# Fitting a minibinder to ribonuclease VapC

A lone tyrosine supplied the only aromatic ring in a binding site made largely of charged and aliphatic side chains. It belonged to the target, ribonuclease VapC from a Nitrososphaerota archaeon.

Target sequence: MKIFIDTSVLSDLKLPEVADEMVKRRLGADEFYLSAITHFQVLWGYSSAGLSAEKYERLLEVTEMGIAPVTRLDSEEAARMKPKRGDLLDALIAACVKRHDANIWTSDKDFLKFLPKARTRLV

The starting minibinder, 67 residues long: GDEELPREILAAAKMIVRREGLNVEQAKGVLAMLVIARMPDDADPDEAVRKVASSPEAQEHFREVEQ

Computed backbone of the complex, before any changes:
């Protein structure tokens, strides 16, 4: 199974129960990803704060996190979802998740606008 | 005091290793993940991991896992 995480879940890795669940899923051969949009959101946060992103880059390494590109097909699918202006990035992320036949872990209930409940783990 | 955070990190890592039956390489990875996730944004992640992982308590943990 491929599992995408968003920025809210990435910061929750400091919690033992979230870290434990990630470990458990990897033992069952699950793979973890950020979309390229999520990756941008994290880097933009560090850059806007005037901070080096080294902590985040090392976290990606030790967690073996993949970064999934956003494609032309994702743009076309996200447009079909008819997102409102405030949801454009979430729709693109959801399209990427859908193309990978994946699940997403998020604290953002707004992903339920674009993905079925069965693909969305609210944390 | 000031040693409570590294001790708490190691305790959490030990719990995960025990619960999931991890090997020593995986145990080192879990410890590194928890250290980096909890360190200040402006700290050096390699130094933070080295400091906790080289502690006598962490090295004893790794030896126990290898058995």
């Amino acid at each position: 199974m491929k599992i995408f995480i968003d920025t809210s879940v990435l910061s929750d890795l400091k919690l033992p129960e979230v870290a434990d669940e990630m470990v458990k899923r990897r033992l069952g051969a699950d793979e973890f990803y950020l979309s390229a949009i999520t990756h941008f959101q994290v880097l933009w946060g560090y850059s806007s704060a005037g901070l080096s992103a080294e902590k985040y880059e090392r976290l990606l390494e030790v967690t073996e996190m993949g970064i999934a590109p956003v494609t032309r097909l994702d743009s076309e699918e996200a447009a079909r979802m008819k997102p409102k202006r405030g949801d454009l990035l979430d729709a693109l992320i959801a399209a990427c998740v859908k193309r990978h036949d994946a699940n997403i872990w998020t604290s953002d209930k707004d992903f339920l606008k674009f993905l079925p409940k069965a693909r969305t783990r609210l944390v | 005091g000031d040693e409570e955070l590294p001790r708490e990190i190691l305790a959490a890592a030990k719990m995960i290793v025990r619960r999931e039956g991890l090997n020593v390489e995986q145990a080192k990875g879990v410890l590194a993940m928890l250290v980096i996730a909890r360190m200040p944004d402006d700290a050096d992640p390699d130094e933070a991991v080295r400091k906790v992982a080289s502690s006598p308590e962490a090295q004893e943990h790794f030896r126990e896992v290898e058995q």

All structures and outcomes here were computed, so experiments might tell a different story.

The binder's first helix lay against target Pro16, Asp20 and Val23, and its second against Leu13, Lys14 and Leu59. The following loop reached the target's Tyr46, and the third helix met its Glu54 and Arg58. Every substitution was made in the binder.

## 1. Met39→Tyr, Asp44→Lys

The first mutant, Met39→Tyr with Asp44→Lys, was predicted to bind far more loosely than the starting design. In the binder's loop, Met39 had held target Lys55 through packing and a backbone hydrogen bond, while Asp44 sat near the like-charged target Glu54. Reversing that charge looked reasonable, but no reliable complex emerged to show what each change did.

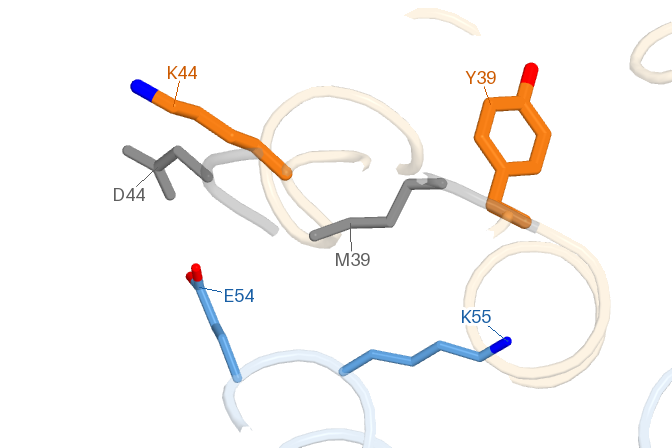
Met39→Tyr and Asp44→Lys, with old side chains gray, new ones orange, and target Glu54 and Lys55 blue. Only one of the repeated predictions is pictured each time, with dashes for its possible hydrogen bonds; the text goes by what most predictions agree on, which may be fewer bonds.

## 2. Arg19→Val, Glu20→Asn

With Arg19→Val and Glu20→Asn in the first helix, predicted binding improved, and this became the running best. Binder Glu20 had crowded the target's negative Asp20; neutral asparagine instead hydrogen-bonded to that residue and target Lys24. Relieving the repulsion probably outweighed losing binder Arg19's salt bridge to the same aspartate.

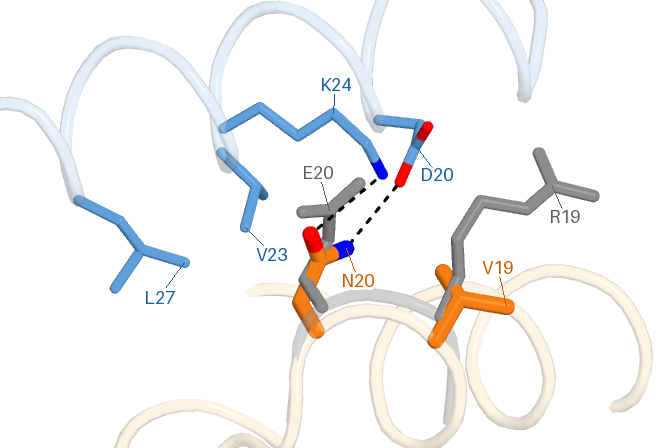
Glu20→Asn and Arg19→Val beside target Asp20, Val23, Lys24 and Leu27.

## 3. Asn20→His, Arg38→Met

Asn20→His with Arg38→Met greatly weakened modelled binding. The pair removed both the new asparagine and a second-helix arginine that had hydrogen-bonded to the backbone of target Lys14. Either loss could have mattered, but the binder could not be placed with confidence.

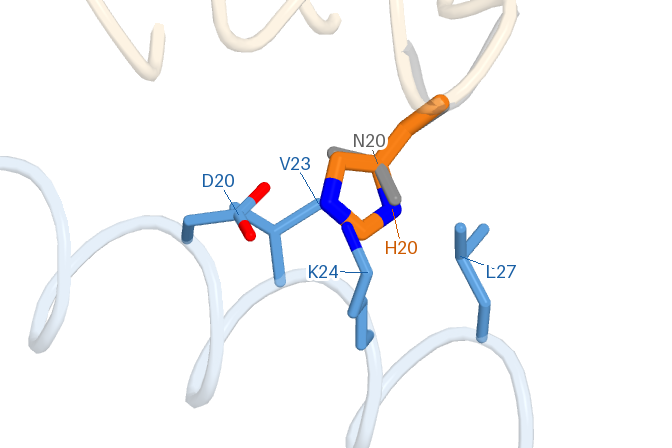
Asn20→His laid onto the earlier pose, with target Asp20, Val23, Lys24 and Leu27.

## 4. Leu34→Gln, Ala37→Phe

In brief, the prediction for Leu34→Gln with Ala37→Phe was much worse. Binder position 34 only grazed the target either way. Binder Ala37 had nestled against target Leu13 and Lys14, and phenylalanine also reached Leu59 and Thr63. Yet binder Met33, Ile36 and Arg38 each lost packing, suggesting that the ring wedged the second helix away.

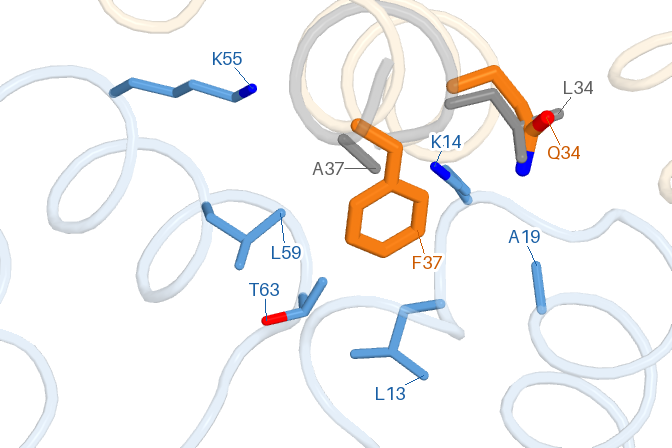
Ala37→Phe and Leu34→Gln among target Leu13, Lys14, Leu59 and Thr63.

## 5. Ile16→Asp, Arg38→His

Combining Ile16→Asp and Arg38→His gave a far looser predicted binder than the running best, with no dependable placement. Binder Ile16 had rested on target Ala19, Asp20 and Val23, so aspartate probably traded hydrophobic packing for repulsion. Histidine may also have been too short to reach the backbone of target Lys14.

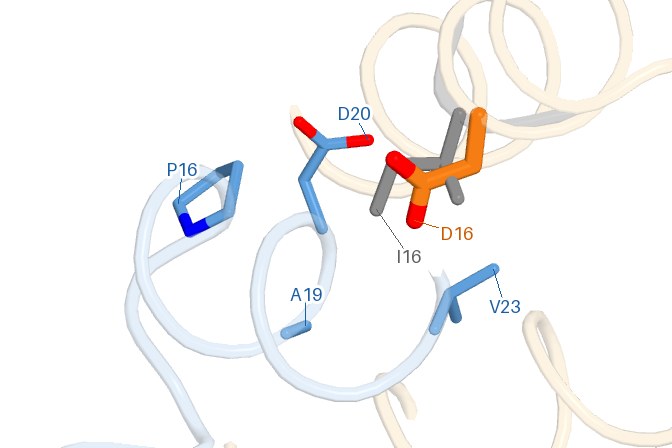
Ile16→Asp laid onto the earlier pose, with target Pro16, Ala19, Asp20 and Val23.

## 6. Asn20→Ser, Met33→Phe

Under Asn20→Ser and Met33→Phe, the computed interaction was strongly disfavoured, and its geometry was uncertain. The binder's flexible Met33 had fitted against target Ala19 and Thr63, where a rigid ring might not. Serine may also have fallen short of asparagine's hydrogen-bond partners.

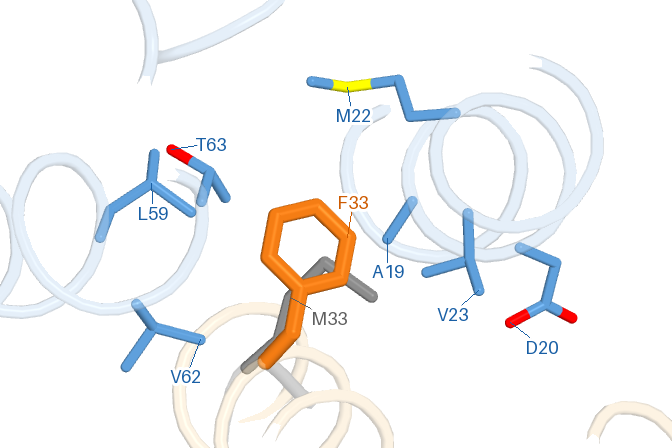
Met33→Phe facing target Ala19, Met22, Val23, Leu59, Val62 and Thr63.

## 7. Pro6→Arg, Ala13→Leu, Met39→Ala

Pro6→Arg, Ala13→Leu and Met39→Ala together strengthened predicted binding and were carried forward. Binder positions 6 and 13, in the first helix, made no lasting target contact before or after. Binder Ala39 gave up methionine's packing against target Lys55 but kept the backbone hydrogen bond. These contacts did not explain the gain.

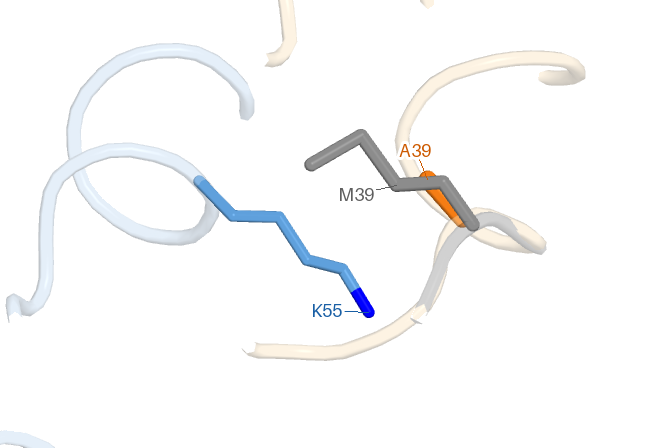
Met39→Ala next to target Lys55.

## 8. Val19→Ala, Leu34→Val, Pro40→Ala

The computed verdict on Val19→Ala, Leu34→Val and Pro40→Ala was far worse. All three original residues had only brushed the target, so their contacts offered little explanation for the lack of a credible complex. Valine's weaker helix preference, or a floppier loop without proline, may have unsettled the binder itself.

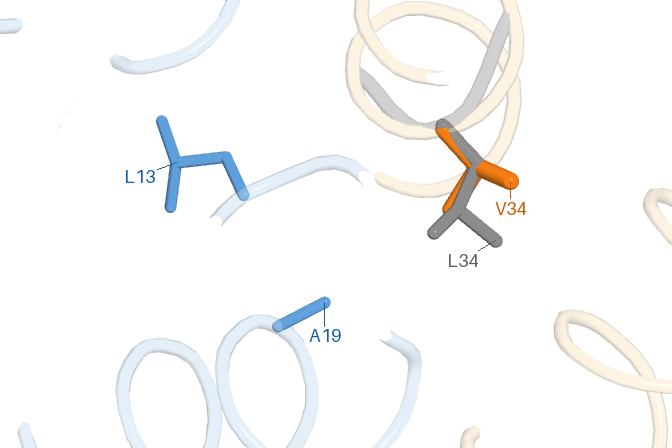
Leu34→Val laid onto the earlier pose, near target Leu13 and Ala19.

## 9. Ala37→Leu, Ala39→Tyr, Pro45→Tyr

The mutant carrying Ala37→Leu, Ala39→Tyr and Pro45→Tyr was modelled as a much looser binder. Leucine gained contacts with target Leu59 and Lys55, and binder position 39 kept its backbone bond. However, replacing the third helix's Pro45 cost packing against target Glu54 and Arg58, and binder Asp41 let go of target Tyr46. The added bulk plausibly displaced the loop.

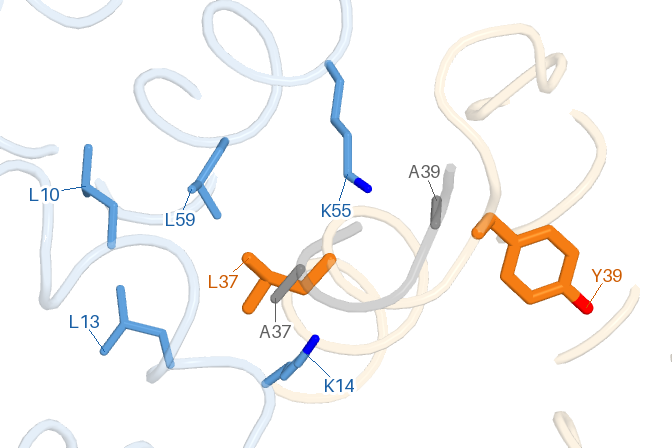
Ala37→Leu and Ala39→Tyr with target Leu13, Lys14, Lys55 and Leu59.

## 10. Ala12→Pro, Ala37→Thr, Pro45→Ala

With Ala12→Pro, Ala37→Thr and Pro45→Ala, predicted binding was heavily disfavoured. The binder shifted, and all three positions lost steady contact, including binder Ala12's with target Pro16. Proline inside a helix breaks its backbone hydrogen bonding, which may have contributed.

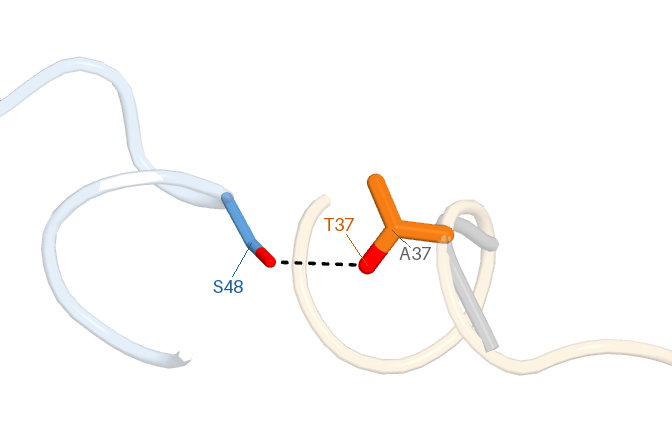
Ala37→Thr near target Ser48, with the old binder laid onto the new pose.

## 11. Leu34→Met, Asp46→Glu

Leu34→Met with Asp46→Glu sharply weakened computed binding. Binder Leu34 had scarcely met the target, while binder Asp46 formed a salt bridge with target Arg58, close to target Glu54. A longer acid might have upset that balance, but without a trustworthy structure the cause stayed unclear.

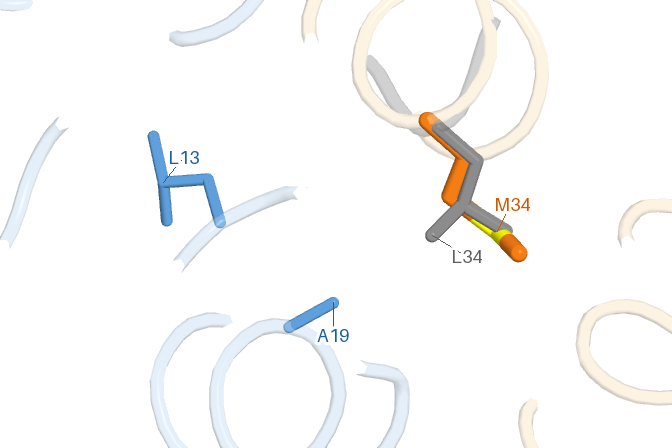
Leu34→Met laid onto the earlier pose, beside target Leu13 and Ala19.

## 12. Ala37→Ser, Pro45→Gln

Two words summed up the prediction for Ala37→Ser with Pro45→Gln: much worse. The binder docked differently, with serine hydrogen-bonding to target Ser48 and glutamine finding no regular partner. Both substitutions made compact, nonpolar residues polar, which probably undermined the original packing around target Leu13 and Arg58.

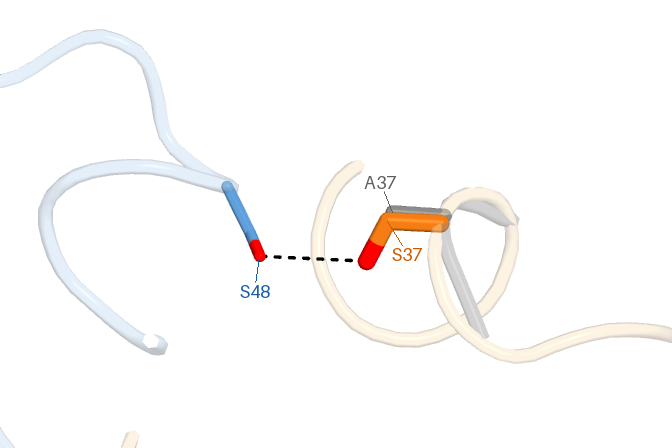
Ala37→Ser and target Ser48, with the old binder laid onto the new pose.

## 13. Ile9→Thr, Val19→Arg

Pairing Ile9→Thr with Val19→Arg produced a tighter predicted binder, which became the running best. Binder position 9 remained off the interface, while the restored arginine formed salt bridges with target Glu17 and Asp20. Binder Met15 also settled onto target Pro16, although binder Asn20 lost its hydrogen bond to target Lys24. Charge pairing was a plausible reason for the gain, but neither substitution was tested alone.

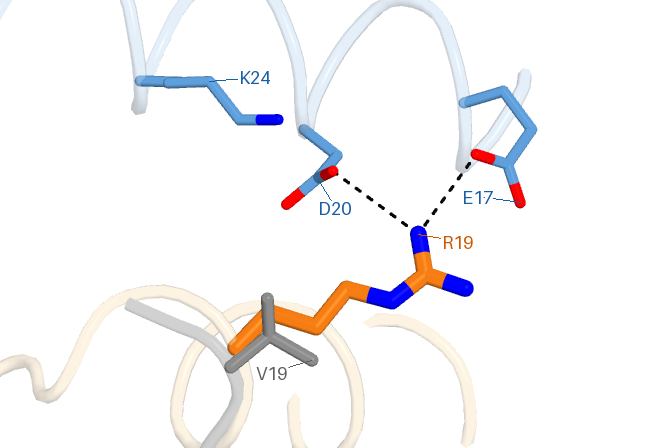
Val19→Arg with target Glu17, Asp20 and Lys24.

## 14. Ile16→Ser, Leu22→Met

Under Ile16→Ser and Leu22→Met, the modelled interaction was disfavoured. Serine exchanged isoleucine's packing for a hydrogen bond to target Asp20. In the binder's first loop, Leu22 had covered target Val23 and Leu27, whereas methionine merely skimmed Val23. New contacts elsewhere apparently could not repay the lost hydrophobic fit.

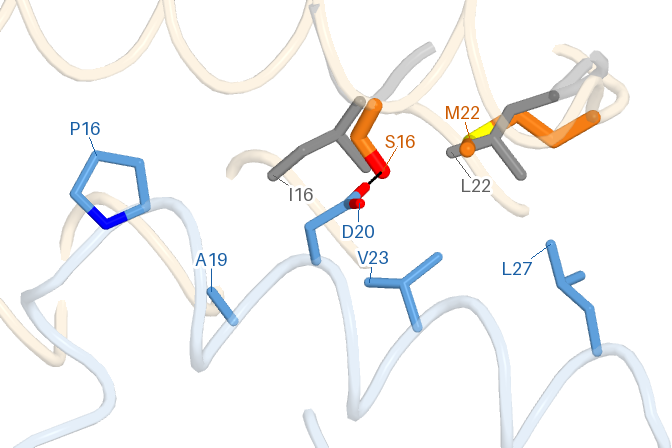
Ile16→Ser and Leu22→Met against target Ala19, Asp20, Val23 and Leu27.

## 15. Leu22→Ala, Asp42→Ala, Pro45→Leu

Leu22→Ala, Asp42→Ala and Pro45→Leu severely weakened predicted binding, leaving no convincing arrangement. The binder's loop residue Asp42 had hardly reached target Leu51. Likelier causes were trimming the leucine that covered target Val23 and Leu27, or replacing the proline seated against target Glu54, Lys55 and Arg58.

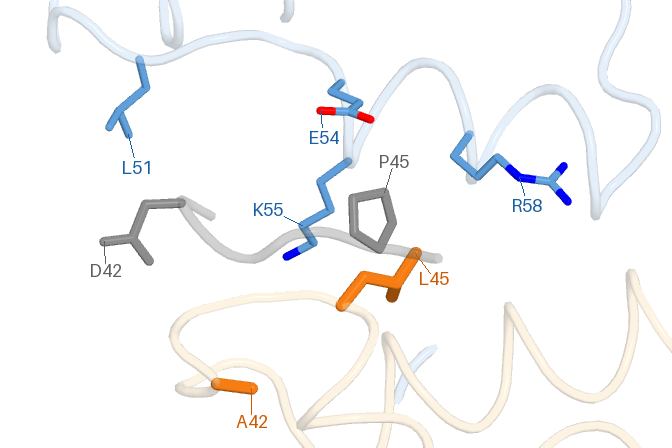
Pro45→Leu and Asp42→Ala laid onto the earlier pose, with target Leu51, Glu54, Lys55 and Arg58.

## 16. Ile16→Tyr, Leu34→Tyr, Asp44→Tyr

Put briefly, Ile16→Tyr, Leu34→Tyr and Asp44→Tyr were predicted to be far worse. No well-defined complex resulted, although a like charge near target Glu54 was gone. Large rings may have overcrowded the first two helices where they faced target Ala19.

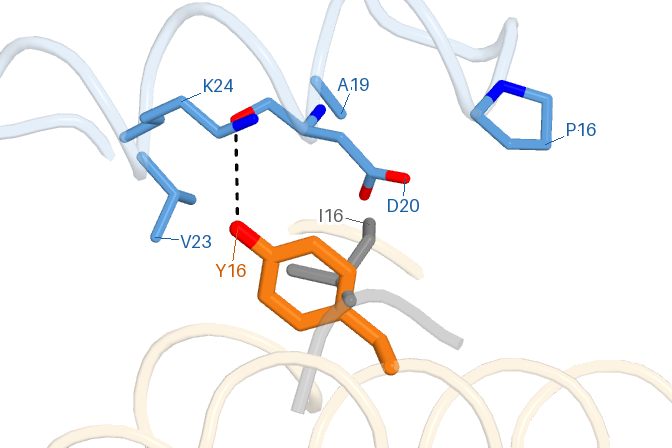
Ile16→Tyr among target Pro16, Ala19, Asp20, Val23 and Lys24.

## The resulting design

Mutant 13 was the overall best, with far better predicted binding than the start. It carried Pro6→Arg, Ile9→Thr, Ala13→Leu, Glu20→Asn and Met39→Ala, with position 19 back to arginine.

Final sequence: GDEELRRETLAALKMIVRRNGLNVEQAKGVLAMLVIARAPDDADPDEAVRKVASSPEAQEHFREVEQ

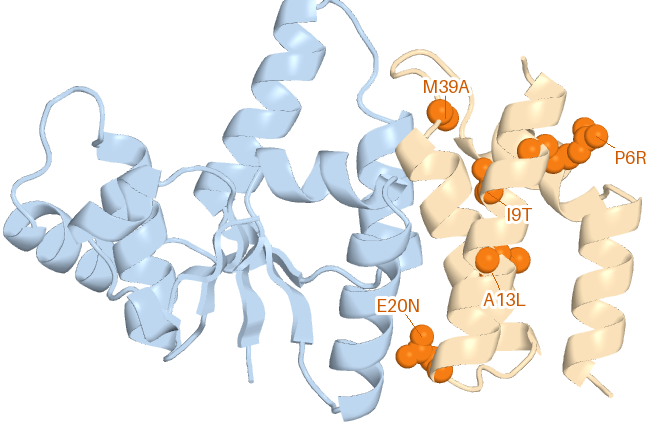
The final complex, with the target pale blue, the binder pale orange and side chains that differ from the start as orange spheres.

## What VapC wants from a binder

Around the target's Glu17 and Asp20, the predictions favoured arginine at binder position 19 and neutral, hydrogen-bonding asparagine at 20. Beside them, branched hydrophobic residues at 16 and 22 covered target Val23. In the binder's second helix, the favoured designs kept aliphatic Met33 and Ile36, small Ala37 and hydrogen-bonding Arg38. Further along, binder Asp41 engaged target Tyr46 and Lys55, binder Pro45 and Asp46 met target Arg58, and alanine sufficed for the backbone bond at 39. Binder Ile36 and Asp41 were never varied, so their importance rested on contacts alone.

The predictions disfavoured mutants with bulky or polar residues at binder position 37, polar or aromatic ones at 16, or replacements for Leu22, Leu34, Arg38 or Pro45. Because substitutions always came in groups, these were inferred preferences, pointing toward compact hydrophobic packing bordered by complementary polar groups.